# Designing an antibody Fv against a VOC family protein

The target, a VOC family protein from Actinomycetes (possibly a single domain): MLCRDEGEIDAYWANLSHVPDSEQCGWCKDRFGISWQIIPENMADLTRRPEQIGVMMGQKKIVIEELENA

The starting Fv, numbered sequentially along each chain: VH: EVQLQQSGPELVKPGASVKISCKASGYGSDKMNINWMKQSPEKSLEWIGEINPESAGTTDNQKFKAKATLTVDKSSSTAYMQLKSLTSEDSAVYYCARFAVAYWGQGTSVTVSS VL: DIVLTQSPASLAVSLGQRATISCRASESVSLFGLDLLQWYQQKPGQPPKVLIYAADYLESGVPARFSGSGSGTDFSLNIHPVEEDDIAMYFCQQFDEKPYTFGGGTKLEIK

All structures and binding effects here are predicted, not measured, and may be mistaken.

## VH E54R

Affinity after VH E54R is predicted to stand above that of the starting design, our first template. The CDR-H2 glutamate has no steady contact, whereas arginine forms a salt bridge with target E66, displacing the one from VH K31. Swapping a negative charge for a positive one near this acid probably explains the gain. The mutant becomes the template.

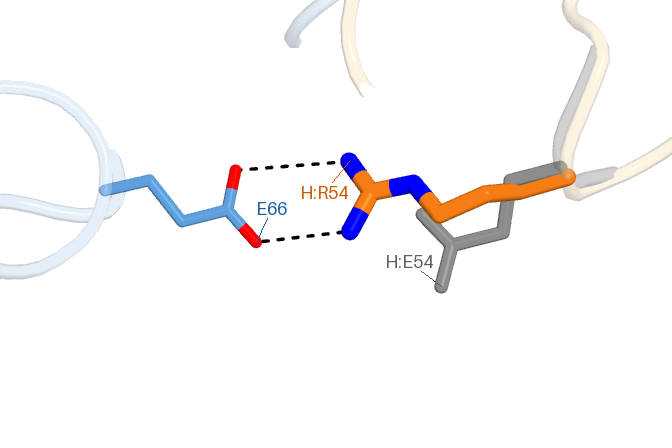
VH E54R beside target E66, with the old side chain gray, the new one orange and target residues blue. The close-ups each come from a single predicted structure, whose polar contacts are dashed; the text goes by what most predictions agree on, which may be fewer bonds.

## VH M32Y

For this binder, VH M32Y is predicted to hinder binding. In CDR-H1, methionine lies against target E51, G54 and V55, but tyrosine misses V55. VH K31 also loses V55 and E66, and VH N52 loses its hydrogen bond to the target's G58 backbone. The ring seems to unsettle its neighbors in this template, which stays unchanged.

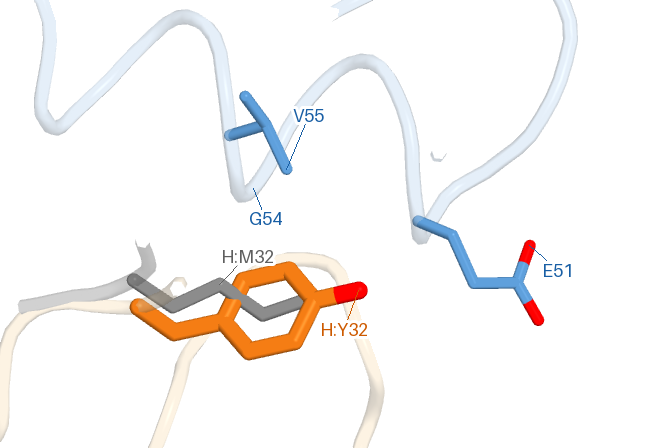
VH M32Y with target E51, G54 and V55.

## VH N52T + VL Y53W + VL K98S + VL Y100L

As a result of VH N52T + VL Y53W + VL K98S + VL Y100L, much predicted affinity is lost. In the template, VH N52 bonds to the target's G58 backbone, framework VL Y53 rests on P50, and the two CDR-L3 residues graze Q24 and M57. The mutant cannot be placed reliably, so no single change can be blamed.

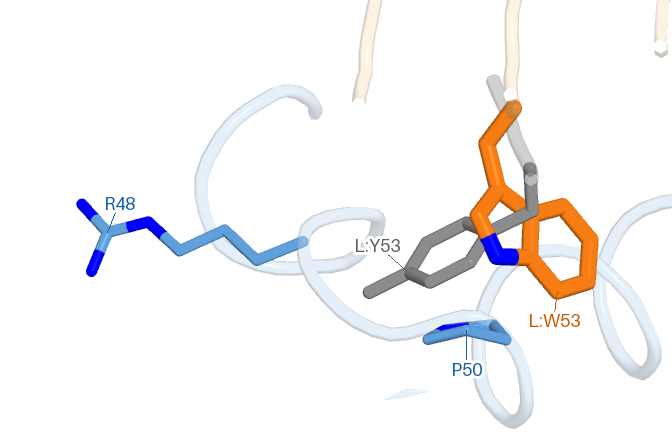
VL Y53W with target R48 and P50.

## VH A100G + VH V101G + VL L34I + VL Y57R

Affinity after VH A100G + VH V101G + VL L34I + VL Y57R is predicted to exceed the template's. In CDR-H3, alanine contacts target P50 and I53, and valine P50 and E51. With both side chains gone, VH G100 makes a backbone-to-backbone hydrogen bond with E51, while VH G101 only brushes P50.

VL I34 trades target I53 for T47. In CDR-L2, VL R57 bonds to the backbone of T47 and R48, where tyrosine had no steady contact. VL Y53 gains a bond to the R48 backbone and contact with I53, though VL L31 loses M56. A closer approach to the target's backbone may explain the gain, but the credit is collective. All four changes enter the template.

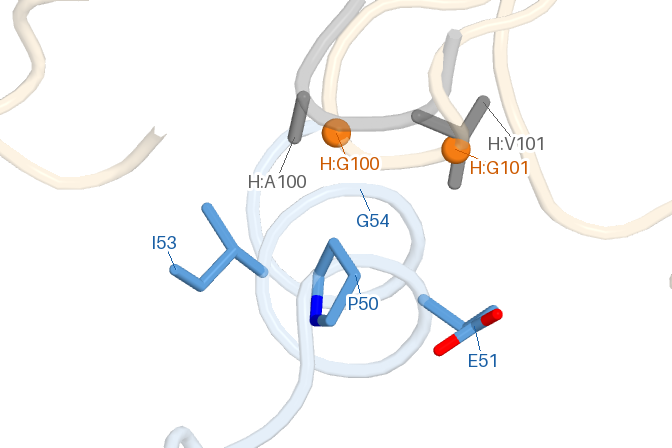
VH A100G + VH V101G with target P50, E51, I53 and G54.

## VH N52H + VH F99Q + VL Y53F + VL R57W

For this binder, VH N52H + VH F99Q + VL Y53F + VL R57W is predicted to hinder binding severely, and no dependable complex emerges. The original VH residues only skim target G58 and G54. The VL changes remove the hydroxyl and guanidinium groups suited to bonding with the T47 and R48 backbone, a plausible but unisolated cause.

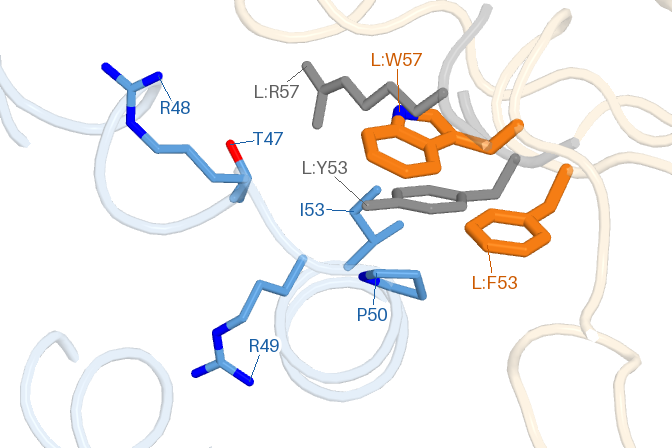
VL Y53F + VL R57W with target T47, R48, R49, P50 and I53.

## VH G100I

As a result of VH G100I, predicted affinity falls sharply. Isoleucine meets target P50, I53 and G54, but glycine's backbone bond to E51 disappears. VH K31 loses E66, VL F95 loses I53, and VL Y53 loses its bond to R48. A side chain here may wedge the partners apart.

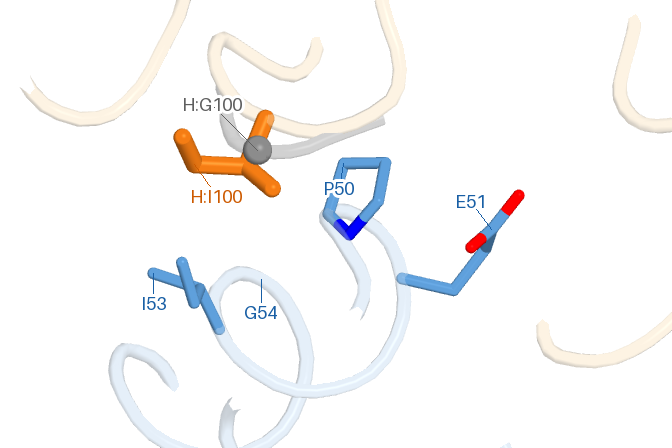
VH G100I with target P50, E51, I53 and G54.

## VH M32D

Affinity after VH M32D is predicted to stand below the template's. Of methionine's contacts with target E51, G54 and V55, aspartate keeps only G54. It is probably too short to cover this helix, and its charge may repel E51.

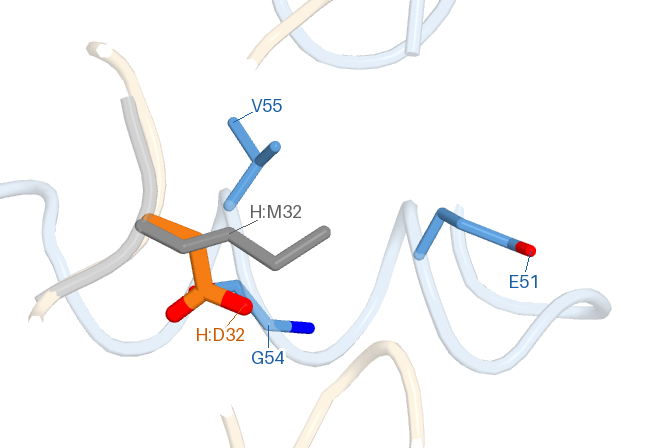
VH M32D with target E51, G54 and V55.

## VL A54P

For this binder, VL A54P is predicted to hinder binding. Either residue makes only glancing contact with target I53. However, VL Y53 loses its bond to the R48 backbone and VL R57 its bond to T47, suggesting that rigid proline distorts CDR-L2.

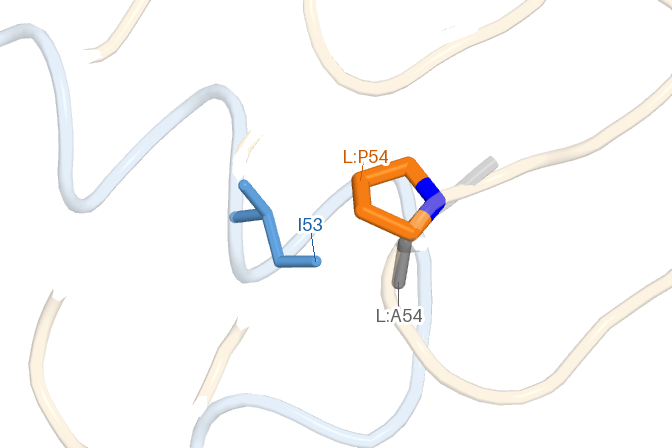
VL A54P beside target I53.

## VL F32Y + VL L36Y + VL Y53D + VL R57D

As a result of VL F32Y + VL L36Y + VL Y53D + VL R57D, predicted affinity drops steeply, and the mutant's placement is uncertain. In the template's CDR-L1, VL F32 nestles among target C25, Q37, I39, M43 and M56, and VL L36 meets M57. The tyrosines add hydroxyls to largely nonpolar sites, while the aspartates cannot donate side-chain hydrogen bonds to the T47 and R48 backbone. Either could contribute.

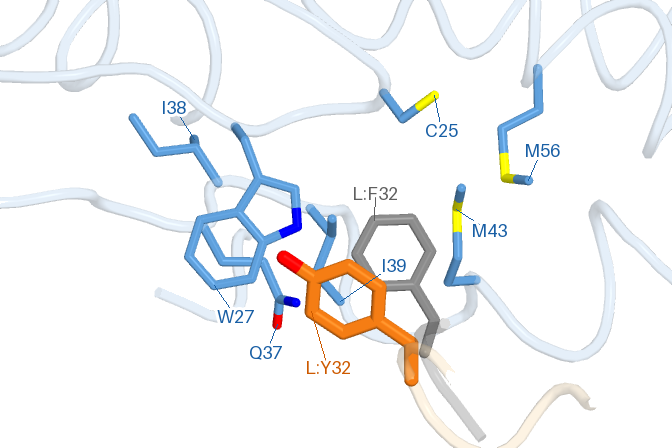
VL F32Y, laid onto the template's pose, with target C25, W27, Q37, I38, I39, M43 and M56.

## VL L31M

Affinity after VL L31M is predicted to stand about level with the template's. Both CDR-L1 side chains lean on target C25, so one medium-sized nonpolar residue apparently serves as well as the other. The template keeps leucine.

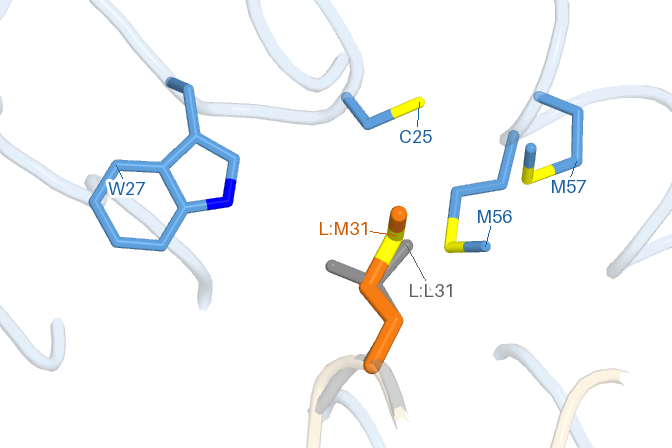
VL L31M with target C25, W27, M56 and M57.

## VL F32H + VL E59H + VL F95I + VL Y100P

For this binder, VL F32H + VL E59H + VL F95I + VL Y100P is predicted to be roughly binding-neutral. VL H32 gives up target M43 and M56, keeps I39, reaches W27, and hydrogen-bonds to Q37 and the C25 backbone. VL H59 meets P50 more fully than glutamate does. In CDR-L3, VL I95 loosens its hold on I53 and M57, and VL P100 loses a faint M57 contact. Gains and losses may cancel, and the template is retained.

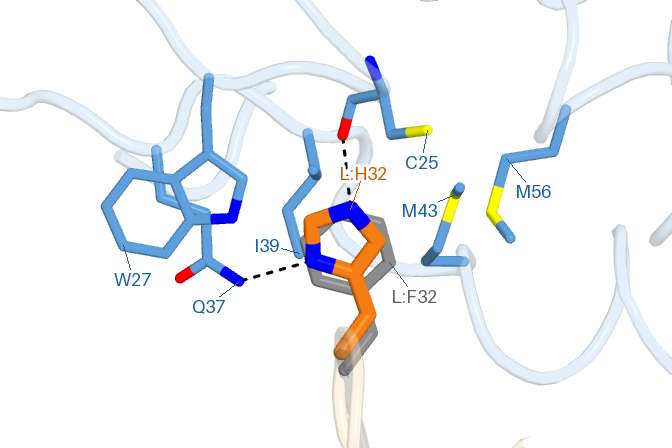
VL F32H with target C25, W27, Q37, I39, M43 and M56.

## VL Y100W

As a result of VL Y100W, predicted affinity is lost. Tyrosine grazes target M57, and tryptophan merely grazes Q24 as well. VL K98 gains fuller contact with Q24, but VH K31 loses V55 and E66, and VL F95 loses I53. The bigger ring may shift the Fv.

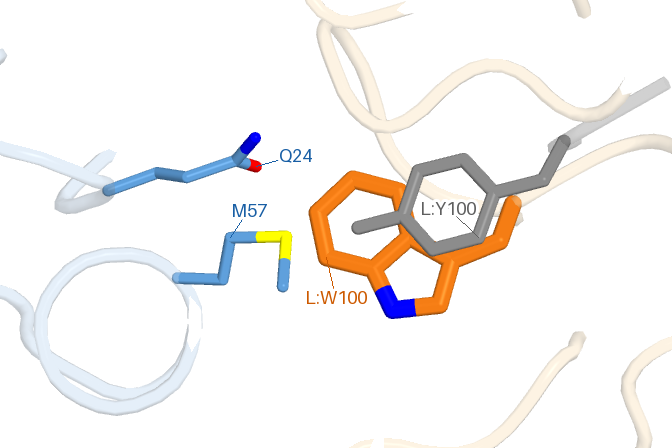
VL Y100W with target Q24 and M57.

## VH F99L + VL L31H + VL Y53F + VL F95W

Affinity after VH F99L + VL L31H + VL Y53F + VL F95W is predicted to fall below the template's. VH L99 loses a marginal contact with target G54, VL H31 keeps C25, and VL W95 adds G54 to I53 and M57. VL F53 still covers P50 and I53 but, lacking the hydroxyl, no longer bonds to the R48 backbone. That loss is a likely contributor, though it is not tested alone.

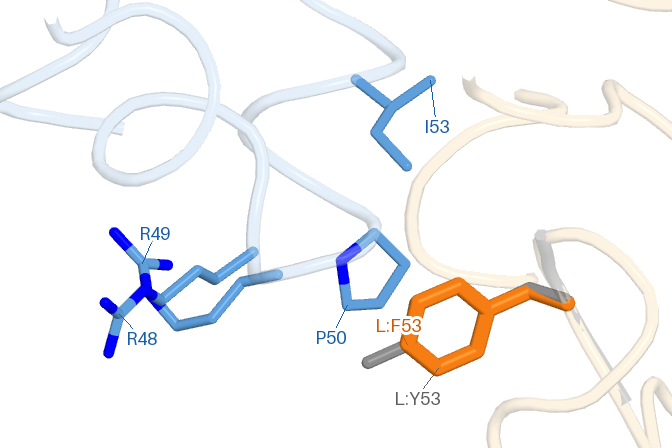
VL Y53F with target R48, R49, P50 and I53.

## VH G100P

For this binder, VH G100P is predicted to hinder binding. Proline touches target P50 and I53 but has no amide hydrogen, and the backbone bond to E51 is gone. VL F95 also loses I53. VH Y103 now hydrogen-bonds to E51 and VL L31 regains M56, which may soften the loss.

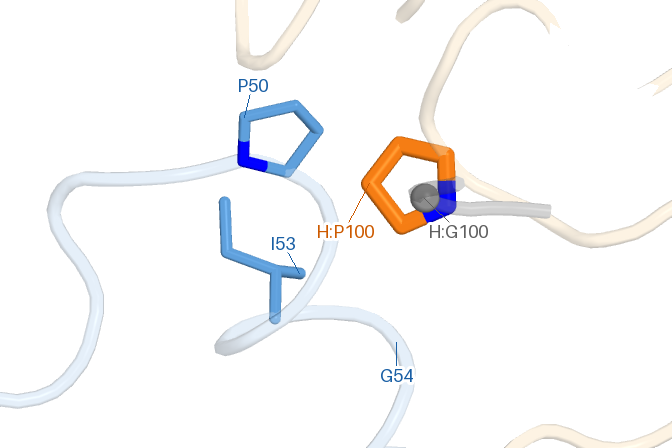
VH G100P with target P50, I53 and G54.

## VH G100N

As a result of VH G100N, a great deal of predicted affinity is lost. Asparagine forfeits the backbone bond to target E51 and only skims P50, E51 and G54. A polar side chain fares poorly too, so the problem seems to be room.

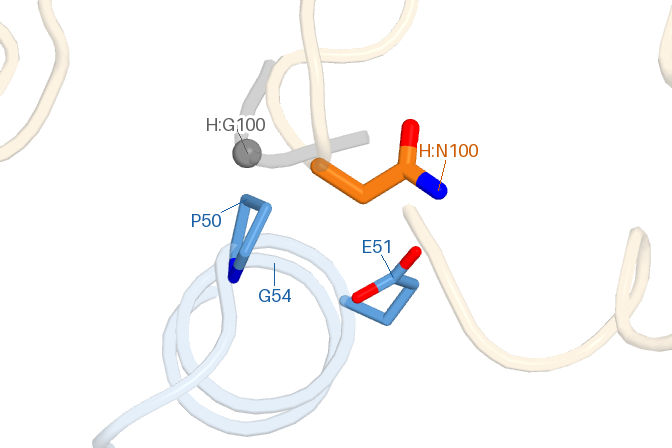
VH G100N with target P50, E51 and G54.

## VL L36F

Affinity after VL L36F is predicted to stand below the template's. Phenylalanine adds target M56 to leucine's contact with M57, while VL L31 moves from C25 to W27. These contacts do not clearly explain the decline.

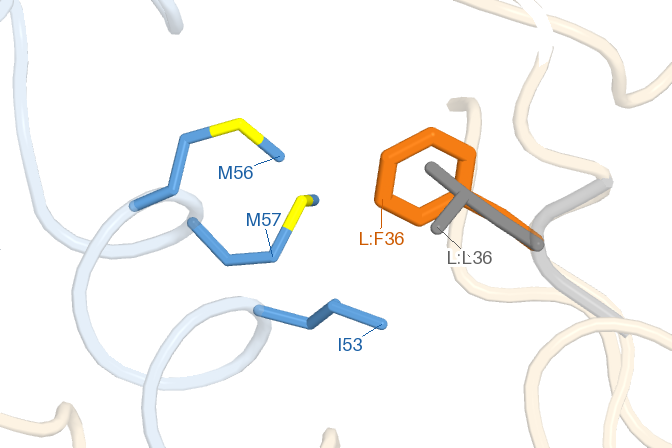
VL L36F with target I53, M56 and M57.

## VH G100Y

For this binder, VH G100Y is predicted to hinder binding greatly. Like isoleucine, tyrosine exchanges the backbone bond to target E51 for contact with P50, I53 and G54, while VH K31 loses E66 and VL F95 loses I53. Crowding is again the likely cause.

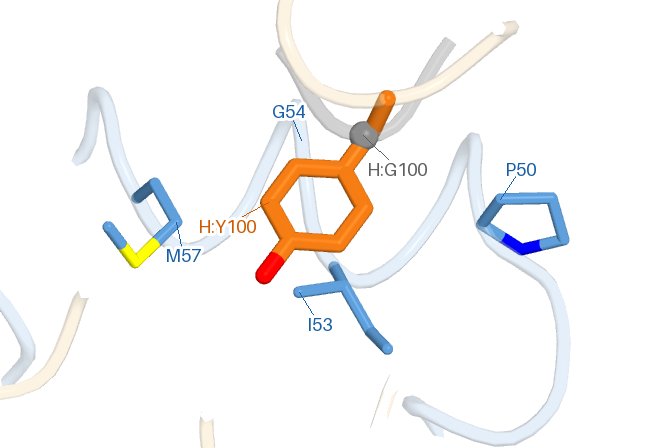
VH G100Y with target P50, I53, G54 and M57.

## VH M32Y

As a result of VH M32Y on the current template, predicted affinity is gained. Tyrosine now keeps methionine's contacts with target E51, G54 and V55 and adds a hydrogen bond to the E51 backbone. VH G101 also gains a backbone-to-backbone bond with P50. The same change lowered predicted affinity earlier, so the four changes adopted since, perhaps the CDR-H3 glycines especially, seem to let the ring fit. This mutant becomes the template.

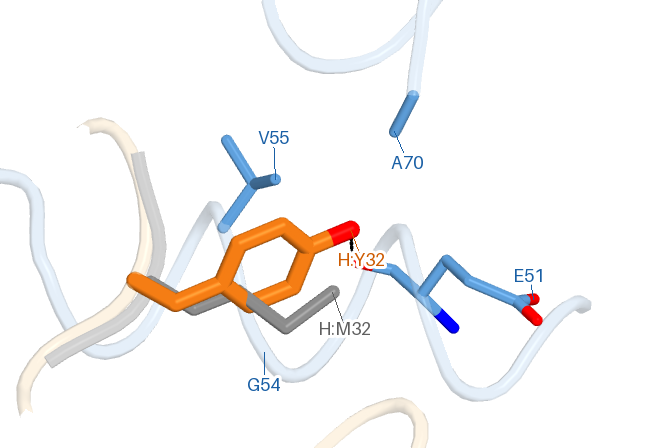
VH M32Y with target E51, G54, V55 and A70.

## The final design

The best design carries VH M32Y + VH E54R + VH A100G + VH V101G + VL L34I + VL Y57R. It is predicted to bind far better than the starting Fv, with moderate confidence in the modelled interface.

Its sequences: VH: EVQLQQSGPELVKPGASVKISCKASGYGSDKYNINWMKQSPEKSLEWIGEINPRSAGTTDNQKFKAKATLTVDKSSSTAYMQLKSLTSEDSAVYYCARFGGAYWGQGTSVTVSS VL: DIVLTQSPASLAVSLGQRATISCRASESVSLFGIDLLQWYQQKPGQPPKVLIYAADRLESGVPARFSGSGSGTDFSLNIHPVEEDDIAMYFCQQFDEKPYTFGGGTKLEIK

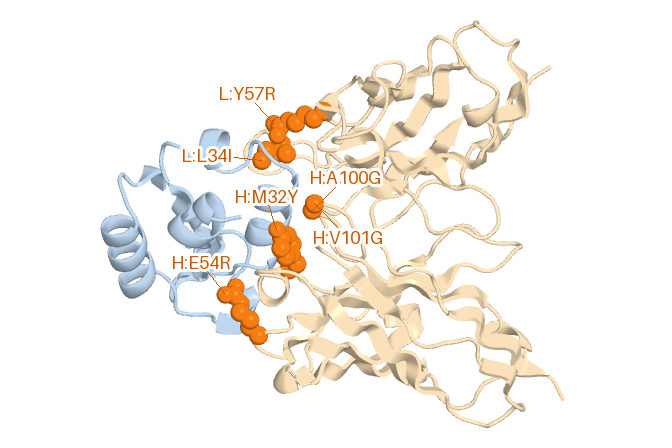
The final complex, with the target pale blue, the binder pale orange and side chains that differ from the start as orange spheres.

## What this target wants from a binder

The predictions favor a close approach to the target's helix from P50 to G58. That means glycines at VH 100 and 101 and, in that setting, tyrosine at VH 32 over E51, G54 and V55. They also favor a positive charge at VH 54 facing E66, and hydrogen-bond donors for the target's backbone: VL Y53 and VL R57 at T47 and R48, and VH N52 at G58.

Nonpolar side chains supply most of the rest: VL F32 in the patch around target I39, M43 and M56, leucine or methionine at VL 31 on C25, VL L36 on M57, and VL F95 on I53 and M57.

The predictions argue against replacing glycine at VH 100, aspartate at VH 32, proline at VL 54, and extra bulk at VL 36 or VL 100. Stripping the donors from VL 53 and VL 57 also looks costly, although that evidence comes only from combined changes.